Biochemist: Our target is a nitrile hydratase alpha/thiocyanate hydrolase gamma domain-containing protein from Paenibacillaceae, possibly just one domain of it: MSKGEQLRQQIIQKAWADPAFKQLLLSDPRKALKEAFQIDVPPHIQLETLEETDSRYYLVIPPNPSTAIRNASDANVRAEW

The starting binder is an antibody Fv: VH: QVQLQESGPGLVKPSETLSLTCTVSGFSDDHYHWHWVRQAPGKGLEWLGVIYHDGKTTYNTPFTSRLTISVDTSKNQFSLKLSSVTAADTAVYYCARTGSEVIKHWGQGTLVTVSS VL: EIVLTQSPDFQSVTPKEKVTITCRASQSVLLFPHWYQQKPDQSPKLLIKHISQRASGIPSRFSGSGSGTDFTLTINSLEAEDAATYYCQQDFASPRTFGQGTKLEIK

Predicted structure:
Amino acid sequence: MSKGEQLRQQIIQKAWADPAFKQLLLSDPRKALKEAFQIDVPPHIQLETLEETDSRYYLVIPPNPSTAIRNASDANVRAEW
Amino acid sequence: QVQLQESGPGLVKPSETLSLTCTVSGFSDDHYHWHWVRQAPGKGLEWLGVIYHDGKTTYNTPFTSRLTISVDTSKNQFSLKLSSVTAADTAVYYCARTGSEVIKHWGQGTLVTVSS
Amino acid sequence: EIVLTQSPDFQSVTPKEKVTITCRASQSVLLFPHWYQQKPDQSPKLLIKHISQRASGIPSRFSGSGSGTDFTLTINSLEAEDAATYYCQQDFASPRTFGQGTKLEIK
Repeated sequence: MSKGEQLRQQIIQKAWADPAFKQLLLSDPRKALKEAFQIDVPPHIQLETLEETDSRYYLVIPPNPSTAIRNASDANVRAEW
Repeated sequence: QVQLQESGPGLVKPSETLSLTCTVSGFSDDHYHWHWVRQAPGKGLEWLGVIYHDGKTTYNTPFTSRLTISVDTSKNQFSLKLSSVTAADTAVYYCARTGSEVIKHWGQGTLVTVSS
Repeated sequence: EIVLTQSPDFQSVTPKEKVTITCRASQSVLLFPHWYQQKPDQSPKLLIKHISQRASGIPSRFSGSGSGTDFTLTINSLEAEDAATYYCQQDFASPRTFGQGTKLEIK
């Protein structure tokens, strides 16, 4: 498991174990990550959190790498995330 | 430089309600969470509960039916009420605040004795 | 609830010696154990947060280590002012809990 996957799992486990952290993570994820995990999310990154349920799931469609690049500057922005 | 100070009666009779106030002084614009922690004489620390900036509370399981934590932002105060006290509730009571992460700022503590 | 068990309960130590205090959690607390120092008749004081990060103003002789369920506070060269009771604490899960404490005395 990569370091990024480990961190994501730790955040989720914390949210399951601590309802107050979960609530903050859903309403202000930047503050939640800073306070609990000492993660500074860069200000240009938009971060949203969503809670799944037994009847609500989210299918995440990332940008299409094959059609999104018309110039080099677009490629550089996407490579970082 | 945040300072916290507990105040309230030092003696409470059994079956009555223990009531304490924590006064916050020093400049702070941040939204913090406020905790109560107690320590029976010669014993360890026991977390009682927290009130968040938005007024929501979380209490330790043994206290859910007896404990109320509230905040009065106009007076920079938050309070604890513990009903139906017994001698087992004799302790030093601390108010405390989380900074950006963990409980960091503590009051000086106030001894409350439950006795007839 | 997560139980934190410290060892030893009590230790009498000589200045300049290295002291090790352990904290074992009943289940993983990830990165969320912390250590507090409490001198007689004083409020607790944060020493180490998130396993190994010293709080502001804490001398470098204090260090923390560990992972998952097993955590250690180390005082590398004990000073007389370090006589106190030490508590580990977790805020991984609600409710927050403390260890039972470890009292250090100076010989």

Where do they meet?

Structural biologist: On a mostly helical surface between target Gln10 and Gln38. The heavy chain meets Ala20, Gln23 and Glu35, while the light chain covers Gln10, Gln13, Lys14, Ala17 and Ala36 through Gln38. All structures and outcomes here are computed, not measured. Numbering runs sequentially along each chain, without an antibody scheme. I call binder residues heavy or light; the rest are the target's.

Biochemist: What happens with heavy H31S and T58F together?

Structural biologist: The calculation favors this mutant, making it the best design so far. In CDR-H2, heavy Phe58 rests against Pro19 and Ala20, where threonine has no steady contact. In CDR-H1, heavy Ser31 only grazes Lys31 and Glu35, while heavy His33 gains a hydrogen bond to Glu35. A ring plausibly suits the nonpolar proline and alanine, but either substitution could contribute.

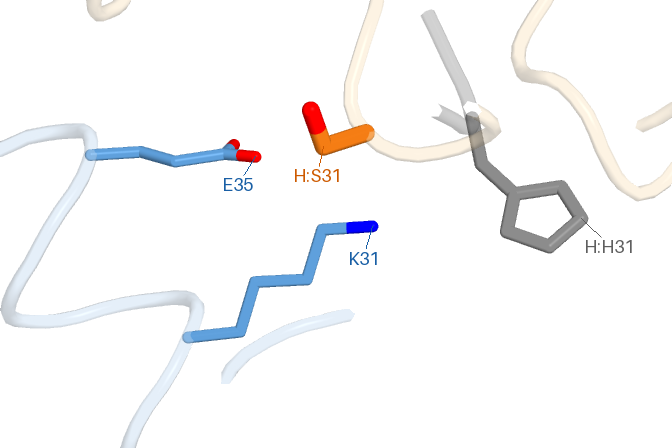
Heavy H31S beside target Lys31 and Glu35, with the old side chain gray, the new one orange and target residues blue. Dashes in these pictures mark polar contacts in a single prediction; only those that persist from model to model count as bonds in the text.

Biochemist: Building on that, what about heavy S31E with F58V?

Structural biologist: They are predicted to destabilize the complex. Glutamate, like serine, only skims Lys31 and Glu35. Valine seems too short to reach Pro19 and Ala20, and heavy His33 loses its hydrogen bond.

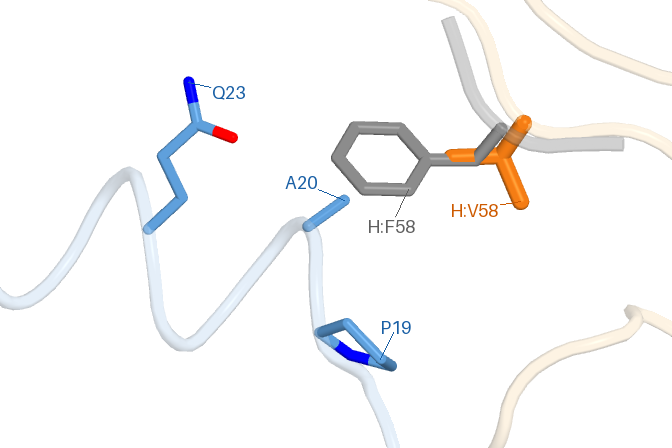
Heavy F58V with target Pro19, Ala20 and Gln23.

Biochemist: And heavy H53Y?

Structural biologist: It is predicted to be helpful and joins the best design so far. Histidine at this CDR-H2 position has no lasting contact, whereas tyrosine lies against Leu24 and Lys31. Heavy Tyr52 also reaches Leu24, and heavy Ser31 gains a backbone hydrogen bond to Lys31. The larger ring probably covers the leucine and lysine's hydrocarbon stem.

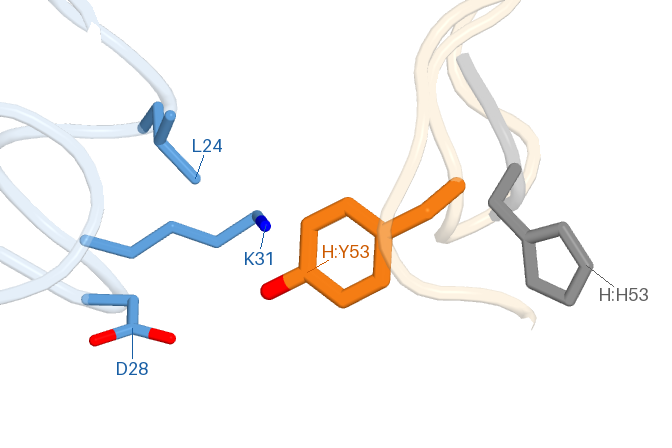
Heavy H53Y with target Leu24, Asp28 and Lys31.

Biochemist: How does heavy Y53H fare with light F92Y?

Structural biologist: The calculation strongly disfavors it. Histidine gives up the contacts just gained. In CDR-L3, light Tyr92 keeps phenylalanine's contacts with Gln13, Lys14 and Ala17 and adds a hydrogen bond to the Gln13 backbone, while heavy Glu101 meets Gln38. These additions do not compensate, and tyrosine's own effect remains uncertain.

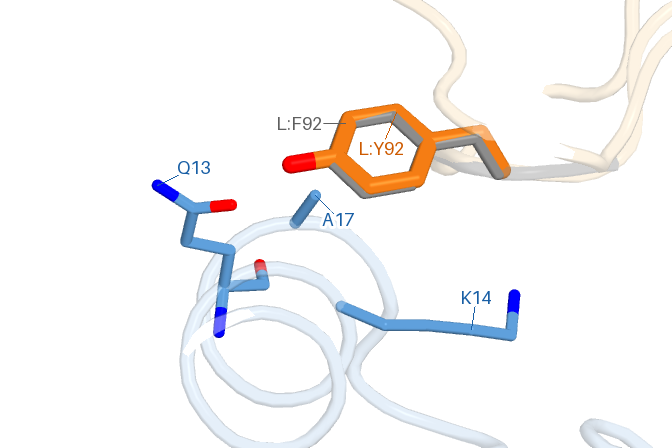
Light F92Y with target Gln13, Lys14 and Ala17.

Biochemist: What does heavy Y52W do?

Structural biologist: It is predicted to be harmful. Tryptophan keeps Ala20 and Leu24 and adds Gln23, but neighboring heavy Tyr53 loses Leu24 and Lys31. The bulkier ring may crowd its neighbor out of place.

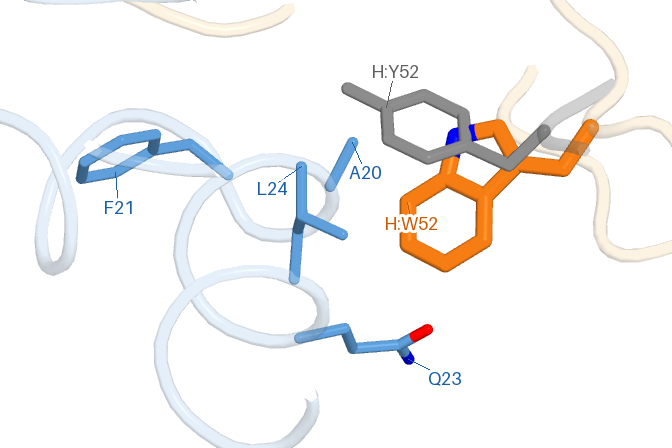
Heavy Y52W with target Ala20, Phe21, Gln23 and Leu24.

Biochemist: Suppose we combine heavy F58V and E101M?

Structural biologist: That mutant is disfavored by the calculation. In CDR-H3, methionine settles against Glu35 and Ala36, where glutamate only brushes Glu35 and Gln38. However, valine gives up the ring's contacts, which now include Gln23, and heavy Tyr52 loses Leu24. Methionine's effect cannot be separated from valine's.

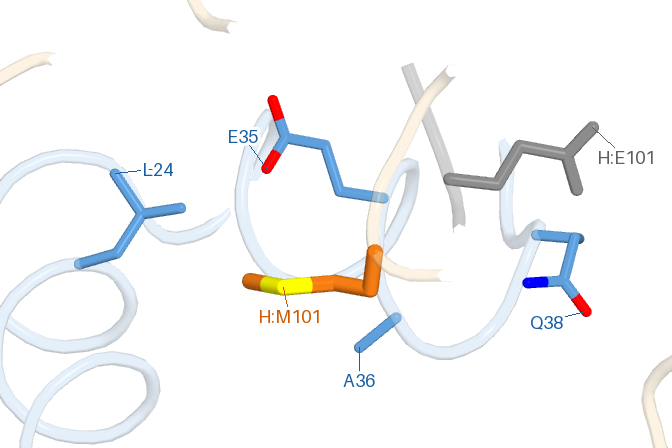
Heavy E101M with target Leu24, Glu35, Ala36 and Gln38.

Biochemist: What about heavy K56S?

Structural biologist: It is predicted to destabilize the complex. In CDR-H2, serine hydrogen-bonds to Gln23, which lysine lies against. Meanwhile heavy Ser31 and heavy Tyr53 lose their hold on Lys31, and heavy Tyr52 leaves Leu24. The long lysine may help position the loop.

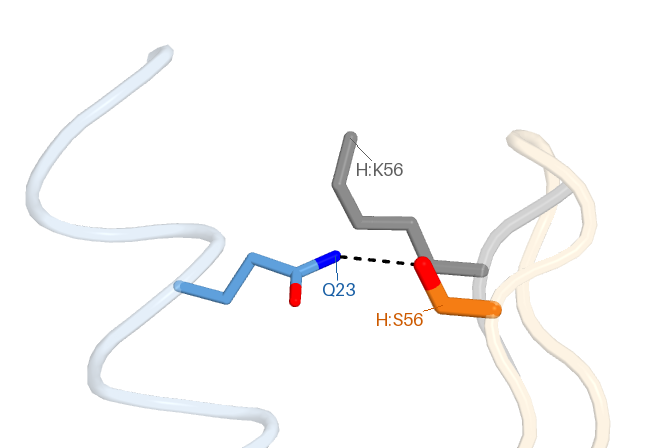
Heavy K56S with target Gln23.

Biochemist: And heavy S31D?

Structural biologist: It is predicted to be harmless but no better, so serine stays. The backbone hydrogen bond to Lys31 gives way to glancing contact with Lys31 and Glu35. A negative charge near that lysine yields no steady salt bridge.

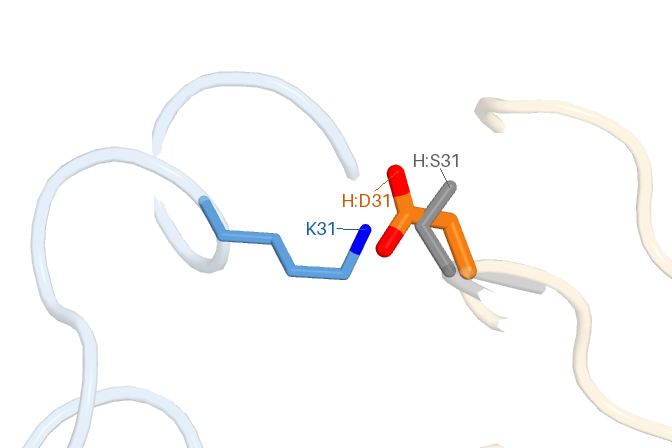
Heavy S31D with target Lys31.

Biochemist: How about heavy F58Y?

Structural biologist: The calculation has no real preference, and phenylalanine stays. Tyrosine still covers Pro19 and Ala20, though not Gln23, suggesting that the nonpolar pair matters more.

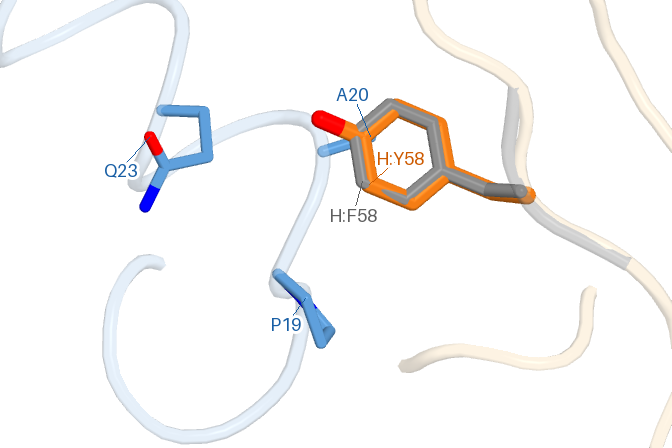
Heavy F58Y with target Pro19, Ala20 and Gln23.

Biochemist: What comes of light F92S with A93E?

Structural biologist: Together they are predicted to be very harmful. Light Phe92 normally lies across Gln13, Lys14 and Ala17, and light Ala93 touches Ala17. The mutant cannot be placed reliably, so its contacts are unknown. Losing the ring could be costly, as could adding a negative charge near Asp18.

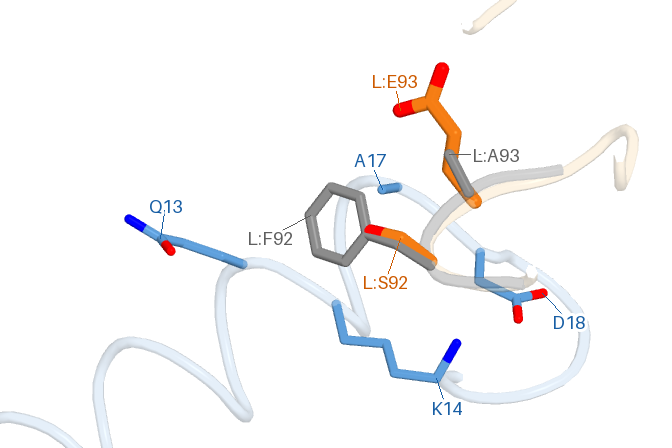
Light F92S and A93E overlaid on the earlier design's pose, with target Gln13, Lys14, Ala17 and Asp18.

Biochemist: And heavy S100K with light F32Y?

Structural biologist: This pair is predicted to destabilize the complex greatly. Beforehand, heavy Ser100 in CDR-H3 hardly reaches Glu35, while light Phe32 in CDR-L1 nestles among Lys14, Ala36 and Phe37. Afterward, the binding geometry is too uncertain to interpret. A buried hydroxyl or a poorly accommodated lysine might be responsible.

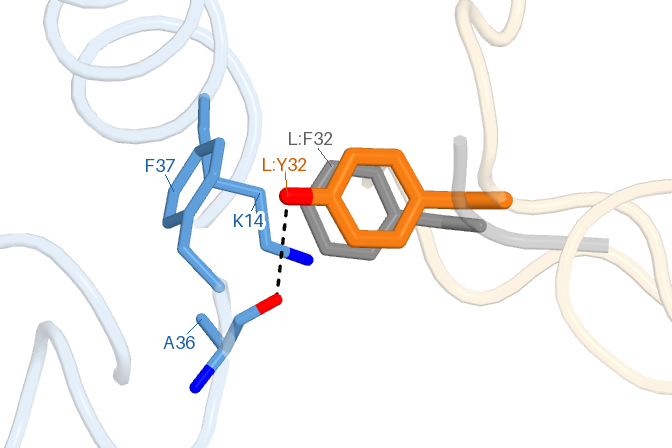
Light F32Y with target Lys14, Ala36 and Phe37.

Biochemist: What does light D91S do?

Structural biologist: It is predicted to stabilize the complex, giving a new best design so far. Either residue at this CDR-L3 position makes a backbone hydrogen bond to Lys14. The difference appears at heavy Glu101, which gains a salt bridge to Lys14 and contact with Ala36, despite approaching the like-charged Asp18. Removing the aspartate may ease local repulsion and let the glutamate move in.

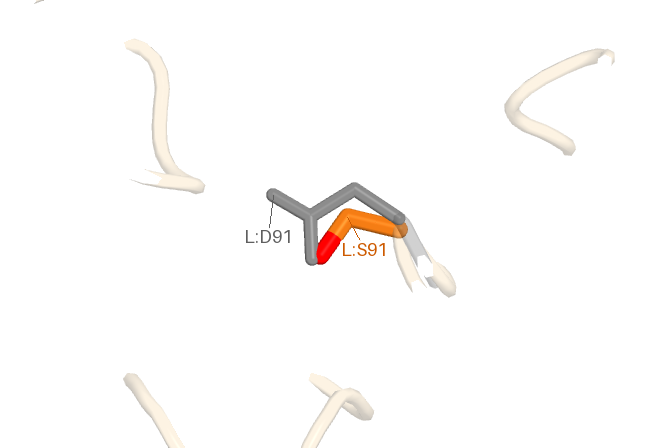
Light D91S, with no target residue near enough to be drawn.

Biochemist: From there, what about heavy F58V with light L31Y?

Structural biologist: The calculation disfavors that heavily. Valine again loses Pro19, Ala20 and Gln23, while tyrosine in CDR-L1 swaps a faint contact with Gln10 for one with Gln38. Heavy Ser31 and heavy His33 lose their hydrogen bonds, and heavy Tyr52 loses Leu24. Either substitution may share in the drop.

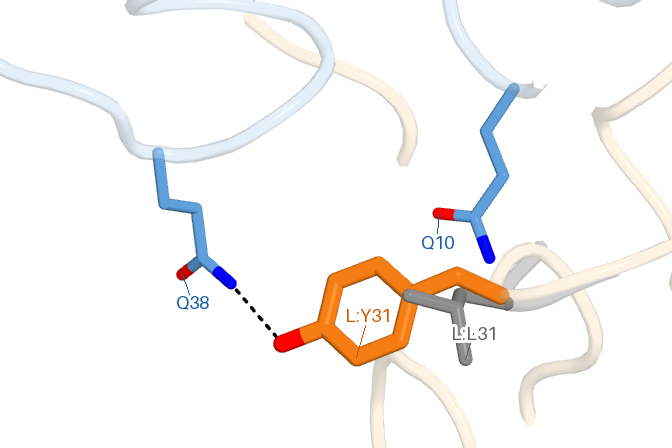
Light L31Y with target Gln10 and Gln38.

Biochemist: And light L31M alone?

Structural biologist: It is predicted to be harmless, without a gain, so leucine remains. Methionine leans on Phe37 instead of grazing Gln10, but the new contact brings no evident benefit.

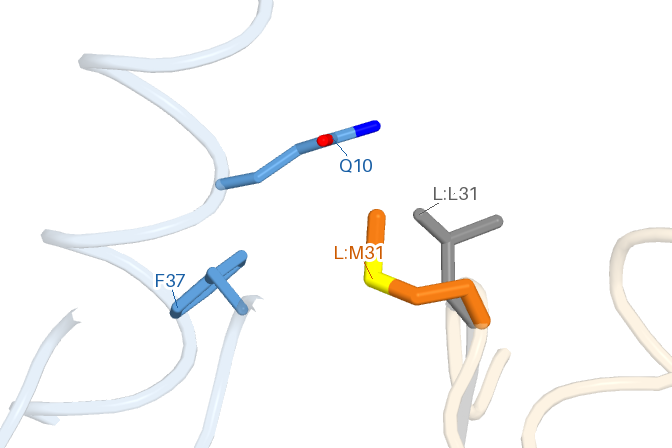
Light L31M with target Gln10 and Phe37.

Biochemist: How does light K49S fare?

Structural biologist: The prediction is essentially unchanged, and lysine stays. This framework position loses its marginal contact with Gln38. Light His50 gains contact with Gln38 and a hydrogen bond to the Ala36 backbone, while light Phe92 loses its backbone bond to Lys14. These shifts may cancel.

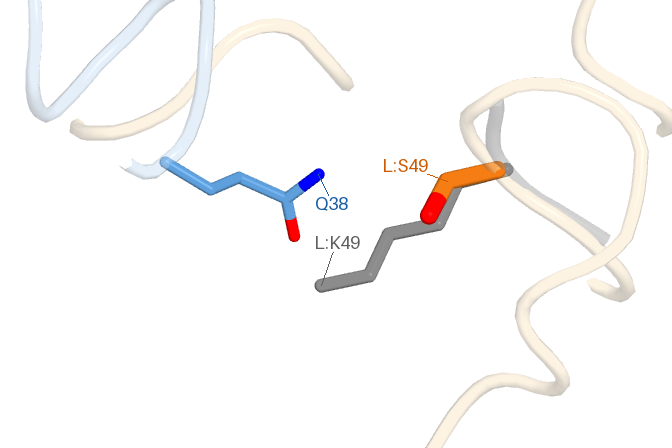
Light K49S with target Gln38.

Biochemist: What about heavy F58T?

Structural biologist: Restoring threonine is predicted to be harmful. Contact with Pro19, Ala20 and Gln23 disappears, and heavy Tyr52 slips off Leu24, although light His50 gains Gln38. This single substitution shows that phenylalanine contributes to the prediction in its own right.

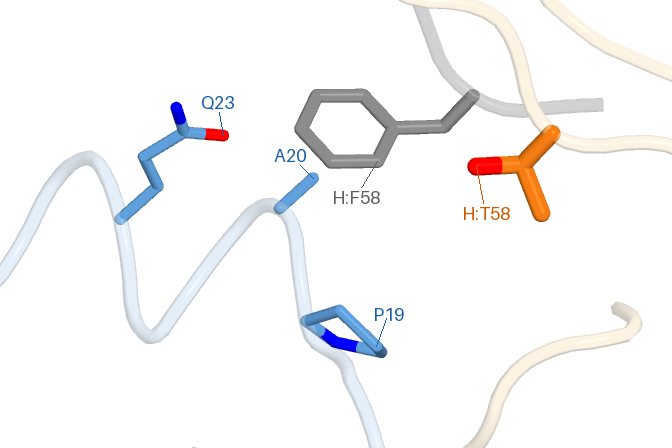
Heavy F58T with target Pro19, Ala20 and Gln23.

Biochemist: And heavy F58M?

Structural biologist: The calculation disfavors it. Methionine retains only Pro19, heavy Tyr52 loses Leu24, and heavy Ser31 loses its backbone bond to Lys31. A flexible hydrophobic chain apparently cannot replace a broad, flat ring here.

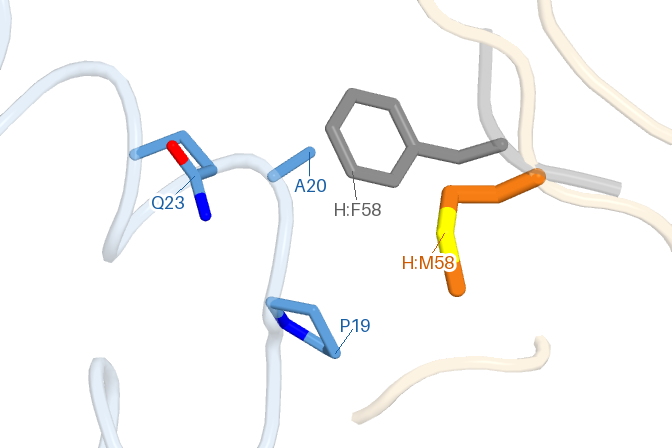
Heavy F58M with target Pro19, Ala20 and Gln23.

Biochemist: Which design comes out best overall?

Structural biologist: The one carrying heavy H31S, H53Y and T58F with light D91S. The calculation strongly favors it over the start, and its interface is modeled with confidence: VH: QVQLQESGPGLVKPSETLSLTCTVSGFSDDSYHWHWVRQAPGKGLEWLGVIYYDGKTFYNTPFTSRLTISVDTSKNQFSLKLSSVTAADTAVYYCARTGSEVIKHWGQGTLVTVSS VL: EIVLTQSPDFQSVTPKEKVTITCRASQSVLLFPHWYQQKPDQSPKLLIKHISQRASGIPSRFSGSGSGTDFTLTINSLEAEDAATYYCQQSFASPRTFGQGTKLEIK

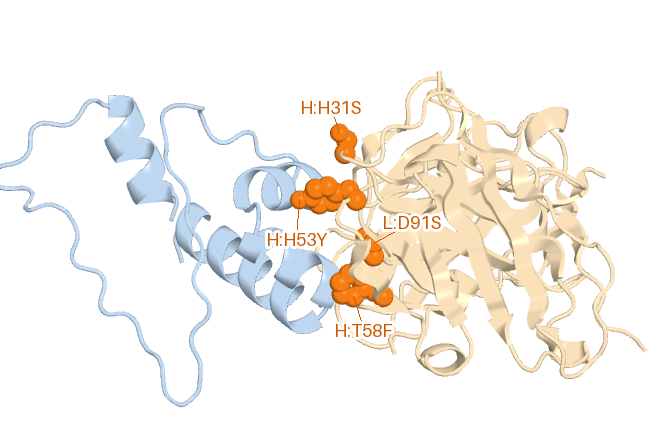
The whole final complex, with the target pale blue, the binder pale orange and side chains that differ from the start as orange spheres.

Biochemist: So what does this target want from a binder?

Structural biologist: The predictions favor aromatic rings against its helices: phenylalanine or tyrosine at heavy 58 over Pro19 and Ala20, and tyrosines at heavy 52 and 53 around Leu24. Light Phe32 and light Phe92 flank Lys14 and seem worth keeping, though the evidence comes only from paired substitutions.

Polar contacts complete the modeled interface: heavy His33 with Glu35, heavy Asp54 with Gln23, light Gln53 with Gln38, and light Ser94 with Ala17, backbone to backbone. Serine is favored over aspartate at light 91, apparently letting heavy Glu101 pair with Lys14.

The predictions tolerate aspartate at heavy 31, methionine at light 31 and serine at light 49. They argue against nonaromatic residues at heavy 58, tryptophan at heavy 52, histidine at heavy 53 and serine in place of heavy Lys56. A new contact seems to offer little if it unseats the rings around it.